# Reading a minibinder's interface with pyridoxamine 5'-phosphate oxidase

Let's begin with a 68-residue helical minibinder and its target, a pyridoxamine 5'-phosphate oxidase from Alphaproteobacteria. Every structure and binding effect here is a model's estimate, and none is measured.

Target sequence: MDETLRREIVDILNRAKDMTLATIREDGYPQATTVSYASSGLHLYFGCADQSQKARNIAHDDRVSVAIALPYETWEQIRGVSLAGRAQRLTAPAEIDQAVRLMLAKFPQLAQYATQGLEGVALYRIVPEVFSVLDYRKGFGHTEFAEARDGTEPDRVEEADLESFPASDPPSWTGTSLR

Starting binder: DDDDDDDDDNEEVVKLIVELFNAMLKKQRDNDGNDEDRKKIRRLMRKIKKRMKGDDADRVIFFLESML

The predicted pose of the binder on its target:
Amino acid sequence: MDETLRREIVDILNRAKDMTLATIREDGYPQATTVSYASSGLHLYFGCADQSQKARNIAHDDRVSVAIALPYETWEQIRGVSLAGRAQRLTAPAEIDQAVRLMLAKFPQLAQYATQGLEGVALYRIVPEVFSVLDYRKGFGHTEFAEARDGTEPDRVEEADLESFPASDPPSWTGTSLR
Amino acid sequence: DDDDDDDDDNEEVVKLIVELFNAMLKKQRDNDGNDEDRKKIRRLMRKIKKRMKGDDADRVIFFLESML
């Protein structure tokens, strides 16, 4: 991944507070929910009830997708990221502690009250495989694609080819084909 | 030193947050649309909003909902 593009993704992840998280139900229907999250580098962290539909979906199929859009006043300010990856339930104490620290740092309203924790909450890390980055500051419909893995040059689709309409959907997510 | 008063208020709010989350979980699990569950949740939200500053209560409630 290009370092400039990596920094742009990290900036978007740090600015947003909530993501649209897509998970796969056992019956094959998608579920999309708004989820508060924290991030470190390109990894995202979130919690949910361990008996929630989200938790059951991830236990069934760990493939997830995320959409994050930053607020804007004019269309030239549109910035956002989409990703596909896998959600991992955290069980190691050190990883749980890190996720909690990241969440409390991002949401200070919770830090005042989180000293006792919530029972029945599962914590997850999302490990992205591919990103699609929208940045209309670089031109109408400008979209860049990147693989999350180091040492693999991302395939790029220049938005000039897509300027006749908004690039609302990236090319098919093929995380299993990325190396 | 006012730390004791702040600790008492925080402890009460923490109990309300935990109780609200448990009520939300119960309502979701029971899948019966029970009016008593909805009434309890509204009562707990109101109590939290009275004890927390401005938009902080709304942010915390939204965070709890995001975990369901």

The binder meets the target with helices 1 and 3. On helix 1, Asn10, Val13, Val14 and Ile17 gather around the target's Tyr113, joined by Met52 from a binder loop. Further along, Phe21 rests against the target's Leu118 and Val121.

On helix 3, Arg59 forms a salt bridge with the target's Asp18 and a hydrogen bond to its Ser36. The binder's Phe63 lies against target residues Ser36, Met103, Phe107 and Leu110, and its Met67 makes a backbone-to-backbone hydrogen bond with the target's Ala49.

Each candidate edits the running best, initially this design, and is compared with it.

## 1. Phe21Ile/Phe63Tyr

With Phe21Ile/Phe63Tyr, computed binding goes down sharply, and the starting design stays. Both phenylalanines lie against largely hydrophobic parts of the target. Isoleucine removes the ring at binder position 21, while tyrosine adds a polar hydroxyl at 63. Either could upset the fit, but the model finds no reliable placement for this candidate, so we cannot read new contacts or divide the blame.

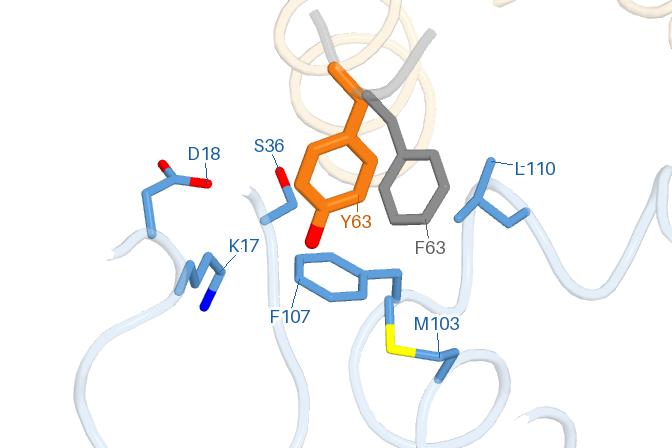
Phe63Tyr laid onto the earlier pose near the target's Ser36, Met103, Phe107 and Leu110, with the old side chain gray, the new one orange and target residues blue. These views use one predicted model apiece and draw its polar contacts as dashes; only those that persist from model to model count as bonds in the text.

## 2. Val14Ala

Val14Ala outperforms the starting design in silico and becomes the running best. On helix 1, valine touches the target's Tyr113 and Gln116, whereas alanine keeps only Tyr113. So predicted binding improves even as a contact disappears. Perhaps the smaller side chain lets the helix settle more comfortably, and alanine also favors helices more than branched valine does.

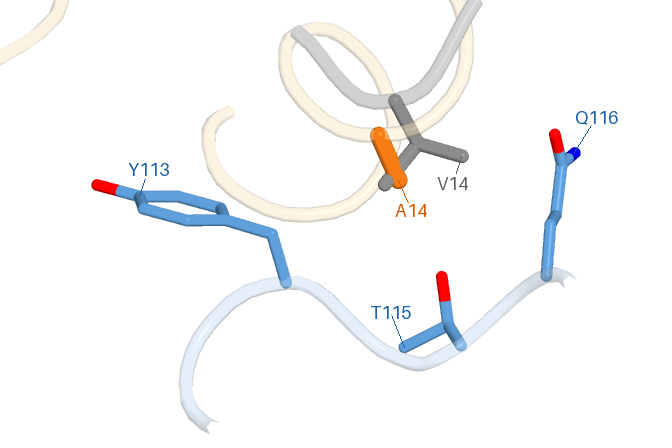
Val14Ala with the target's Tyr113, Thr115 and Gln116.

## 3. Arg59Lys/Leu64Phe

Arg59Lys/Leu64Phe underperforms by a wide margin in silico and is dropped. Both edits lie on helix 3, and the candidate has no dependable pose. Lysine keeps the charge but lacks arginine's flat, branched tip, so it may struggle to engage the target's Asp18 and Ser36 together. The binder's Leu64 only grazes the target's Leu118, and a ring there might crowd its surroundings. Either edit could be responsible.

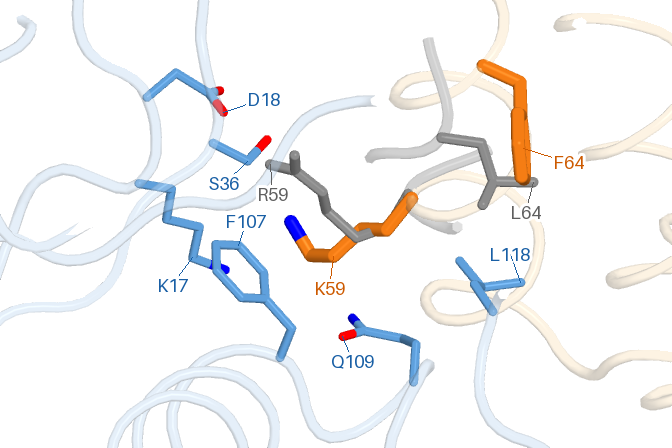
Arg59Lys/Leu64Phe laid onto the earlier pose, with target residues including Asp18, Ser36, Phe107, Gln109 and Leu118.

## 4. Phe21Trp/Lys49Arg

Computed binding goes up with Phe21Trp/Lys49Arg, and we carry both edits forward. Tryptophan keeps phenylalanine's contacts with the target's Leu118 and Val121 and extends to its Ala49. It also hydrogen-bonds to the backbone of the target's Glu119, something phenylalanine, with no ring NH, cannot do. Binder position 49, on helix 2, has no lasting target contact before or after. Tryptophan is therefore the likelier contributor, though it is not tested alone.

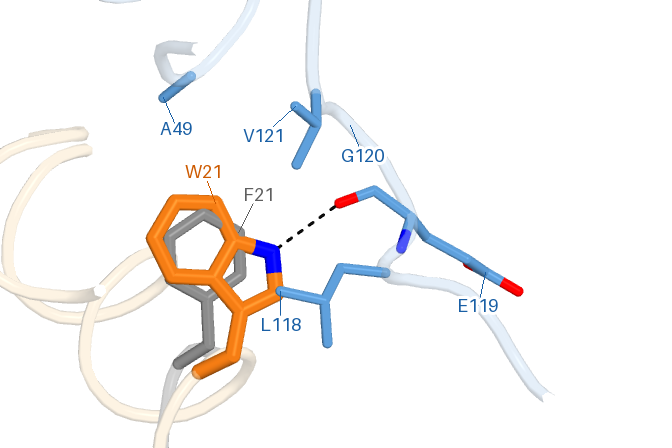
Phe21Trp with the target's Ala49, Leu118, Glu119, Gly120 and Val121.

## 5. Asp58Asn

Asp58Asn leaves computed binding about level and is not kept. The edit removes a negative charge right beside the binder's Arg59 on helix 3. Neither side chain holds a contact with the target, which probably explains the indifference.

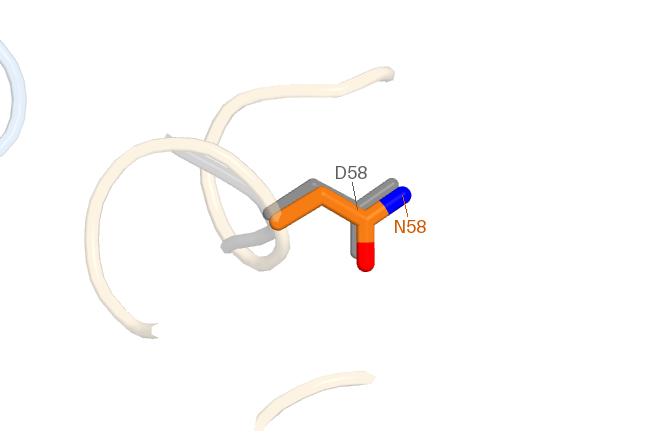
Asp58Asn, with no target residue near enough to draw.

## 6. Asn10Thr/Phe63Val

Asn10Thr/Phe63Val performs about as well as the running best in silico, so we keep neither edit. By now the binder's Asn10 only brushes the target's Gln112. Threonine instead leans on the target's Tyr113, and the binder's Val18 gains contact with the target's Gln116.

Valine at binder position 63 reaches the target's Ser36, Phe107 and Leu110, just as phenylalanine does in the running best. A ring may be optional here, although a gain from one edit could mask a loss from the other.

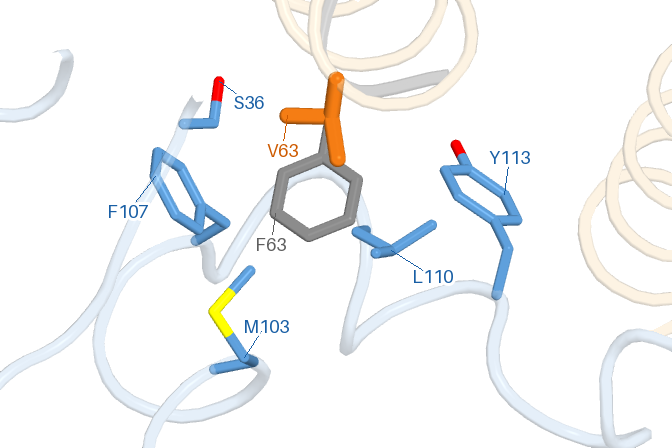
Phe63Val with the target's Ser36, Met103, Phe107, Leu110 and Tyr113.

## 7. Trp21Glu/Leu68Met

For Trp21Glu/Leu68Met, computed binding goes down steeply, and the running best stands. No convincing pose emerges. Glutamate brings a charge to where tryptophan covers the target's Leu118 and Val121, and it cannot donate the hydrogen bond to the target's Glu119 backbone. The binder's terminal Leu68 only skims the target's Ser52 and Lys54, and methionine is a mild replacement. Losing the ring seems the likelier cause, consistent with candidate 1, though both candidates carry a second edit.

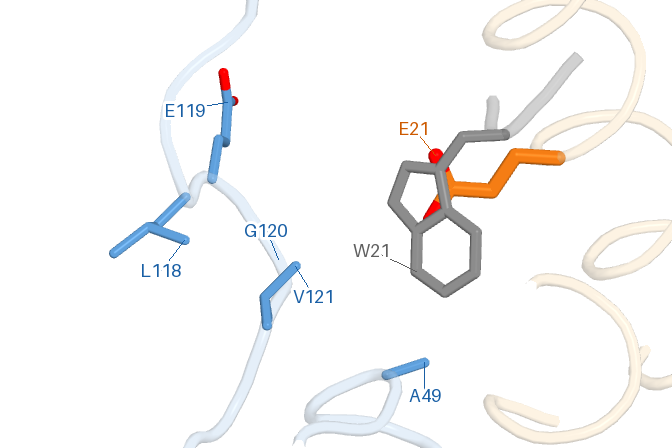
Trp21Glu with the target's Ala49, Leu118, Glu119, Gly120 and Val121.

## 8. Glu11Lys

Glu11Lys makes little difference to computed binding and is set aside. This reverses a charge on helix 1, but neither residue engages the target, so presumably there is no pairing across the interface to make or break.

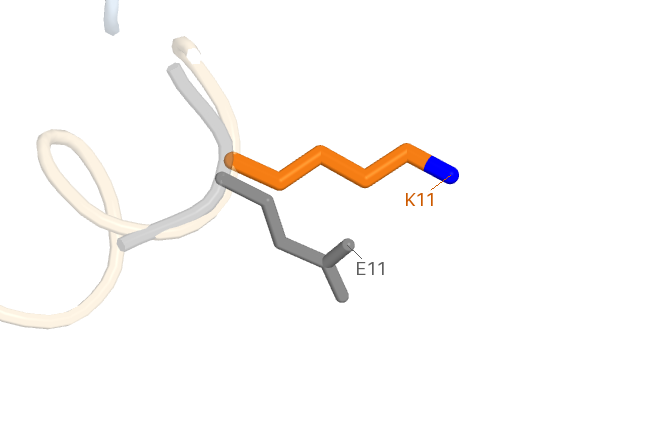
Glu11Lys, with no target residue close enough to show.

## 9. Val18Pro

With Val18Pro, computed binding holds roughly steady, and valine stays. On helix 1, valine lightly touches the target's Gln116 and Leu118, while proline sits more firmly against Leu118. Proline usually strains a helix, so better contact might offset a backbone cost, but the contacts cannot establish that.

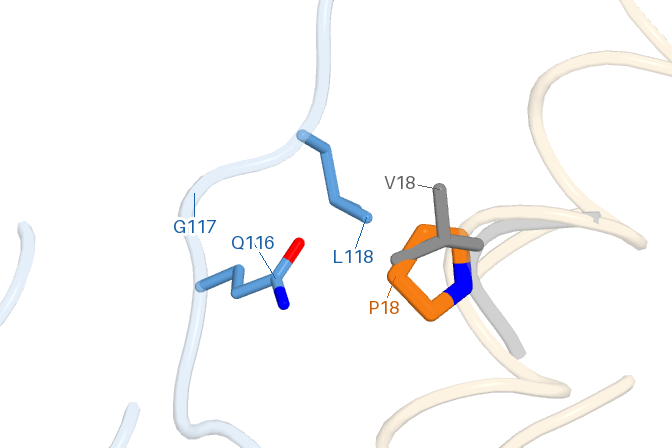
Val18Pro with the target's Gln116, Gly117 and Leu118.

## 10. Val13Glu/Phe63Tyr

Val13Glu/Phe63Tyr underperforms in silico and is discarded. Tyrosine keeps the contacts with the target's Ser36, Phe107 and Leu110 and adds its Met103, while the binder's Ala14 picks up the target's Gln112. Binder position 13 has no persistent target contact in either design.

These added contacts do not explain the decline. The hydroxyl may be poorly accommodated among nonpolar side chains, which would fit both tyrosine candidates and the tolerance of valine at 63. Alternatively, glutamate may disturb helix 1.

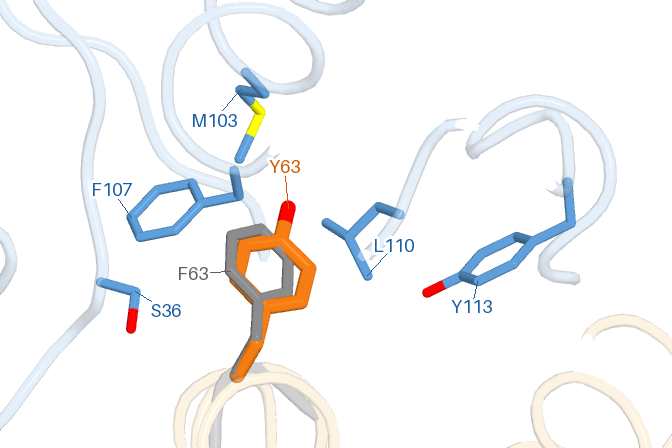
Phe63Tyr with the target's Ser36, Met103, Phe107, Leu110 and Tyr113.

## 11. Asn10Lys/Gly54Ile

Asn10Lys/Gly54Ile outperforms the running best in silico and takes its place. Where asparagine only grazes the target's Gln112, lysine lies against its Tyr113, and a long, positively charged side chain can suit an aromatic ring. The binder's Val18 also gains the target's Gln116.

However, candidate 6 makes those same contacts without a net gain. Isoleucine at binder position 54 makes no regular target contact, nor does glycine, but it might stiffen the start of helix 3. We cannot credit either edit alone.

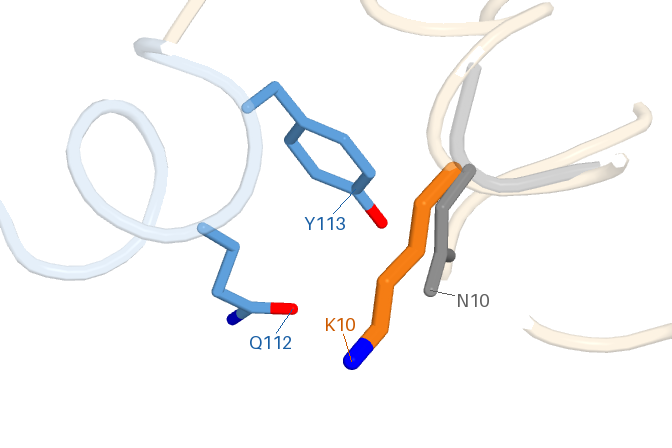
Asn10Lys with the target's Gln112 and Tyr113.

## 12. Asp4Val

Computed binding hardly moves with Asp4Val, which is not adopted. The edit trades a charge for a hydrophobic group in the acidic opening stretch of helix 1. Neither residue settles against the target, so the interface probably feels little of it.

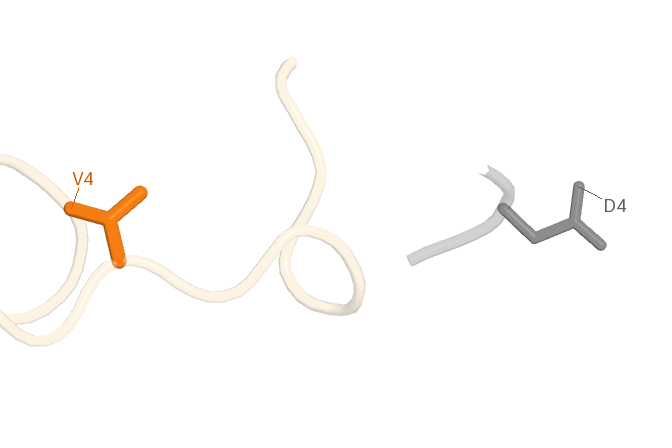
Asp4Val with the old binder laid onto the new pose and no target residue within drawing range.

## 13. Leu25Phe

Leu25Phe sends computed binding down, so leucine remains. On helix 1, leucine just reaches the target's Ala49 and Glu119. Phenylalanine presses against both and against its Gly120, and the binder's Met67 gains the target's Val121. More contact again comes with a poorer prediction, this time from a single edit. One possibility is that the ring crowds the region occupied by the binder's Trp21, one turn away.

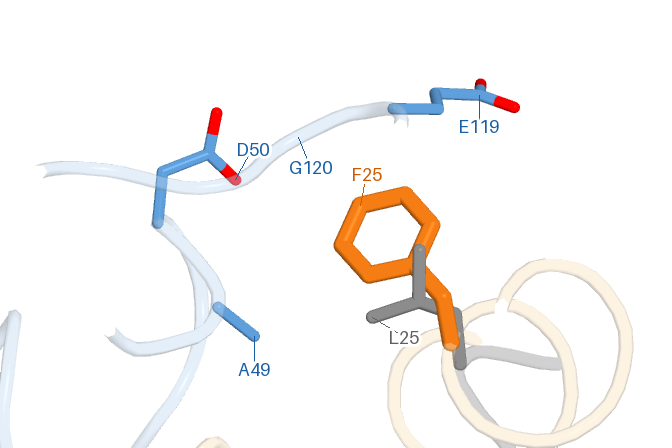
Leu25Phe with the target's Ala49, Asp50, Glu119 and Gly120.

## 14. Glu12Ile/Gly33Asp

Glu12Ile/Gly33Asp roughly matches the running best in silico and goes no further. One edit removes a negative charge from helix 1, and the other adds one to a binder loop. Neither position maintains a target contact before or after, which fits the flat result.

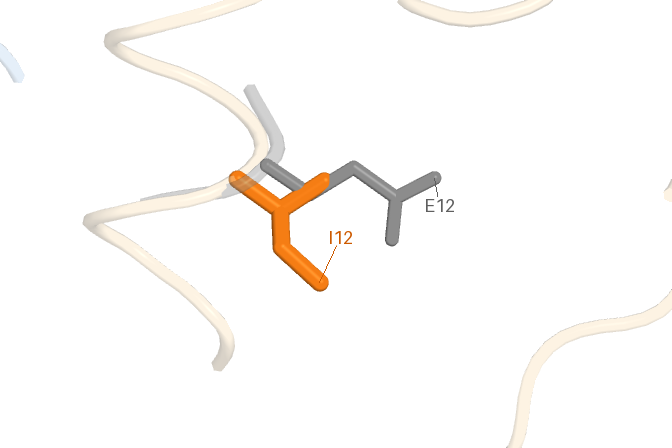
Glu12Ile, with no target residue near enough to appear.

## 15. Asp2Ile/Glu11Lys

Asp2Ile/Glu11Lys leaves computed binding essentially unchanged, and neither edit is retained. Both make helix 1 less acidic at positions that do not engage the target. The binder's Val18 loses its contact with the target's Gln116, suggesting that this contact contributes little.

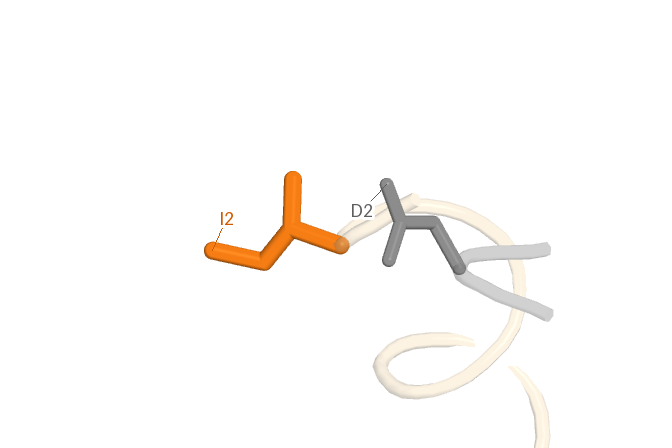
Asp2Ile with the old binder laid onto the new pose and no target residue close enough to draw.

## 16. Gly33Asp/Ile41Val

Gly33Asp/Ile41Val performs on a par with the running best in silico and is left behind. The loop aspartate returns, now with a slightly smaller hydrophobic residue on helix 2. Neither position has a stable target contact in either form, and the binder appears to absorb both edits.

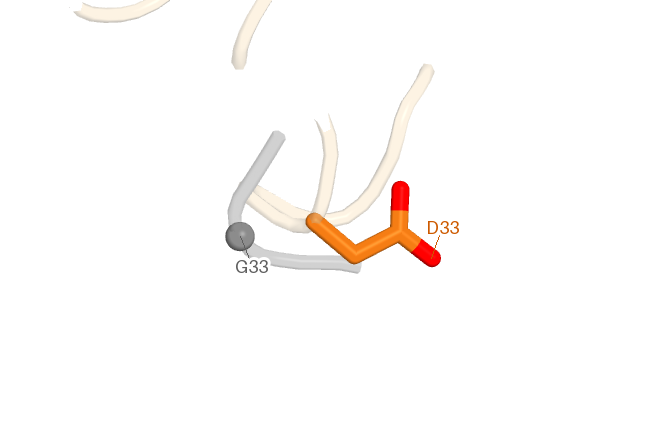
Gly33Asp, with no target residue in drawing range.

## What this target wants from a binder

The best design overall is candidate 11, carrying Asn10Lys/Val14Ala/Phe21Trp/Lys49Arg/Gly54Ile. It far outperforms the starting design in silico, and the model places its interface with confidence.

Final binder: DDDDDDDDDKEEVAKLIVELWNAMLKKQRDNDGNDEDRKKIRRLMRKIRKRMKIDDADRVIFFLESML

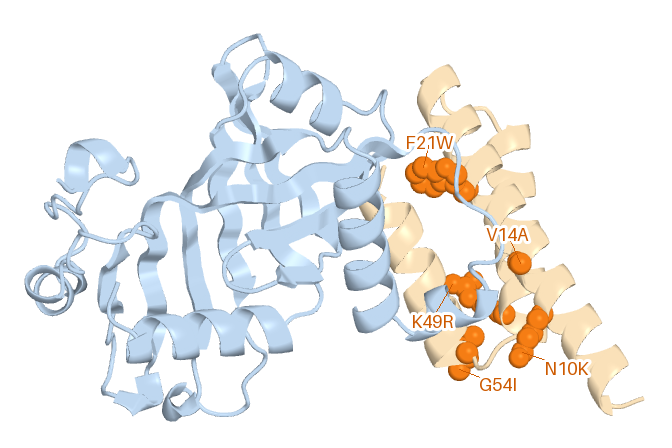
The final complex, with the target pale blue, the binder pale orange and side chains that differ from the start as orange spheres.

On helix 1, the predictions favor surrounding the target's Tyr113 with the binder's Lys10, Val13, Ala14 and Ile17, supported by its loop residue Met52. Small alanine at 14 is the only gain traced to a single edit. At binder position 21, they point to a large aromatic, with tryptophan covering the target's Ala49, Leu118 and Val121 and bonding to its Glu119 backbone.

On helix 3, they favor keeping Arg59 against the target's Asp18 and Ser36, and a nonpolar side chain at 63 against its Phe107 and Leu110. The binder's Asp56, Val60, Phe62, Ser66 and Met67 complete this face, but their alternatives are untested.

The predictions argue against phenylalanine at binder position 25. Less certainly, because these edits come in pairs, they discourage isoleucine or glutamate at 21, lysine at 59 and tyrosine at 63. Charge changes away from the interface do little for computed binding, and extra contact is no guarantee of a gain. What this target appears to reward is a side chain whose size and polarity fit its site.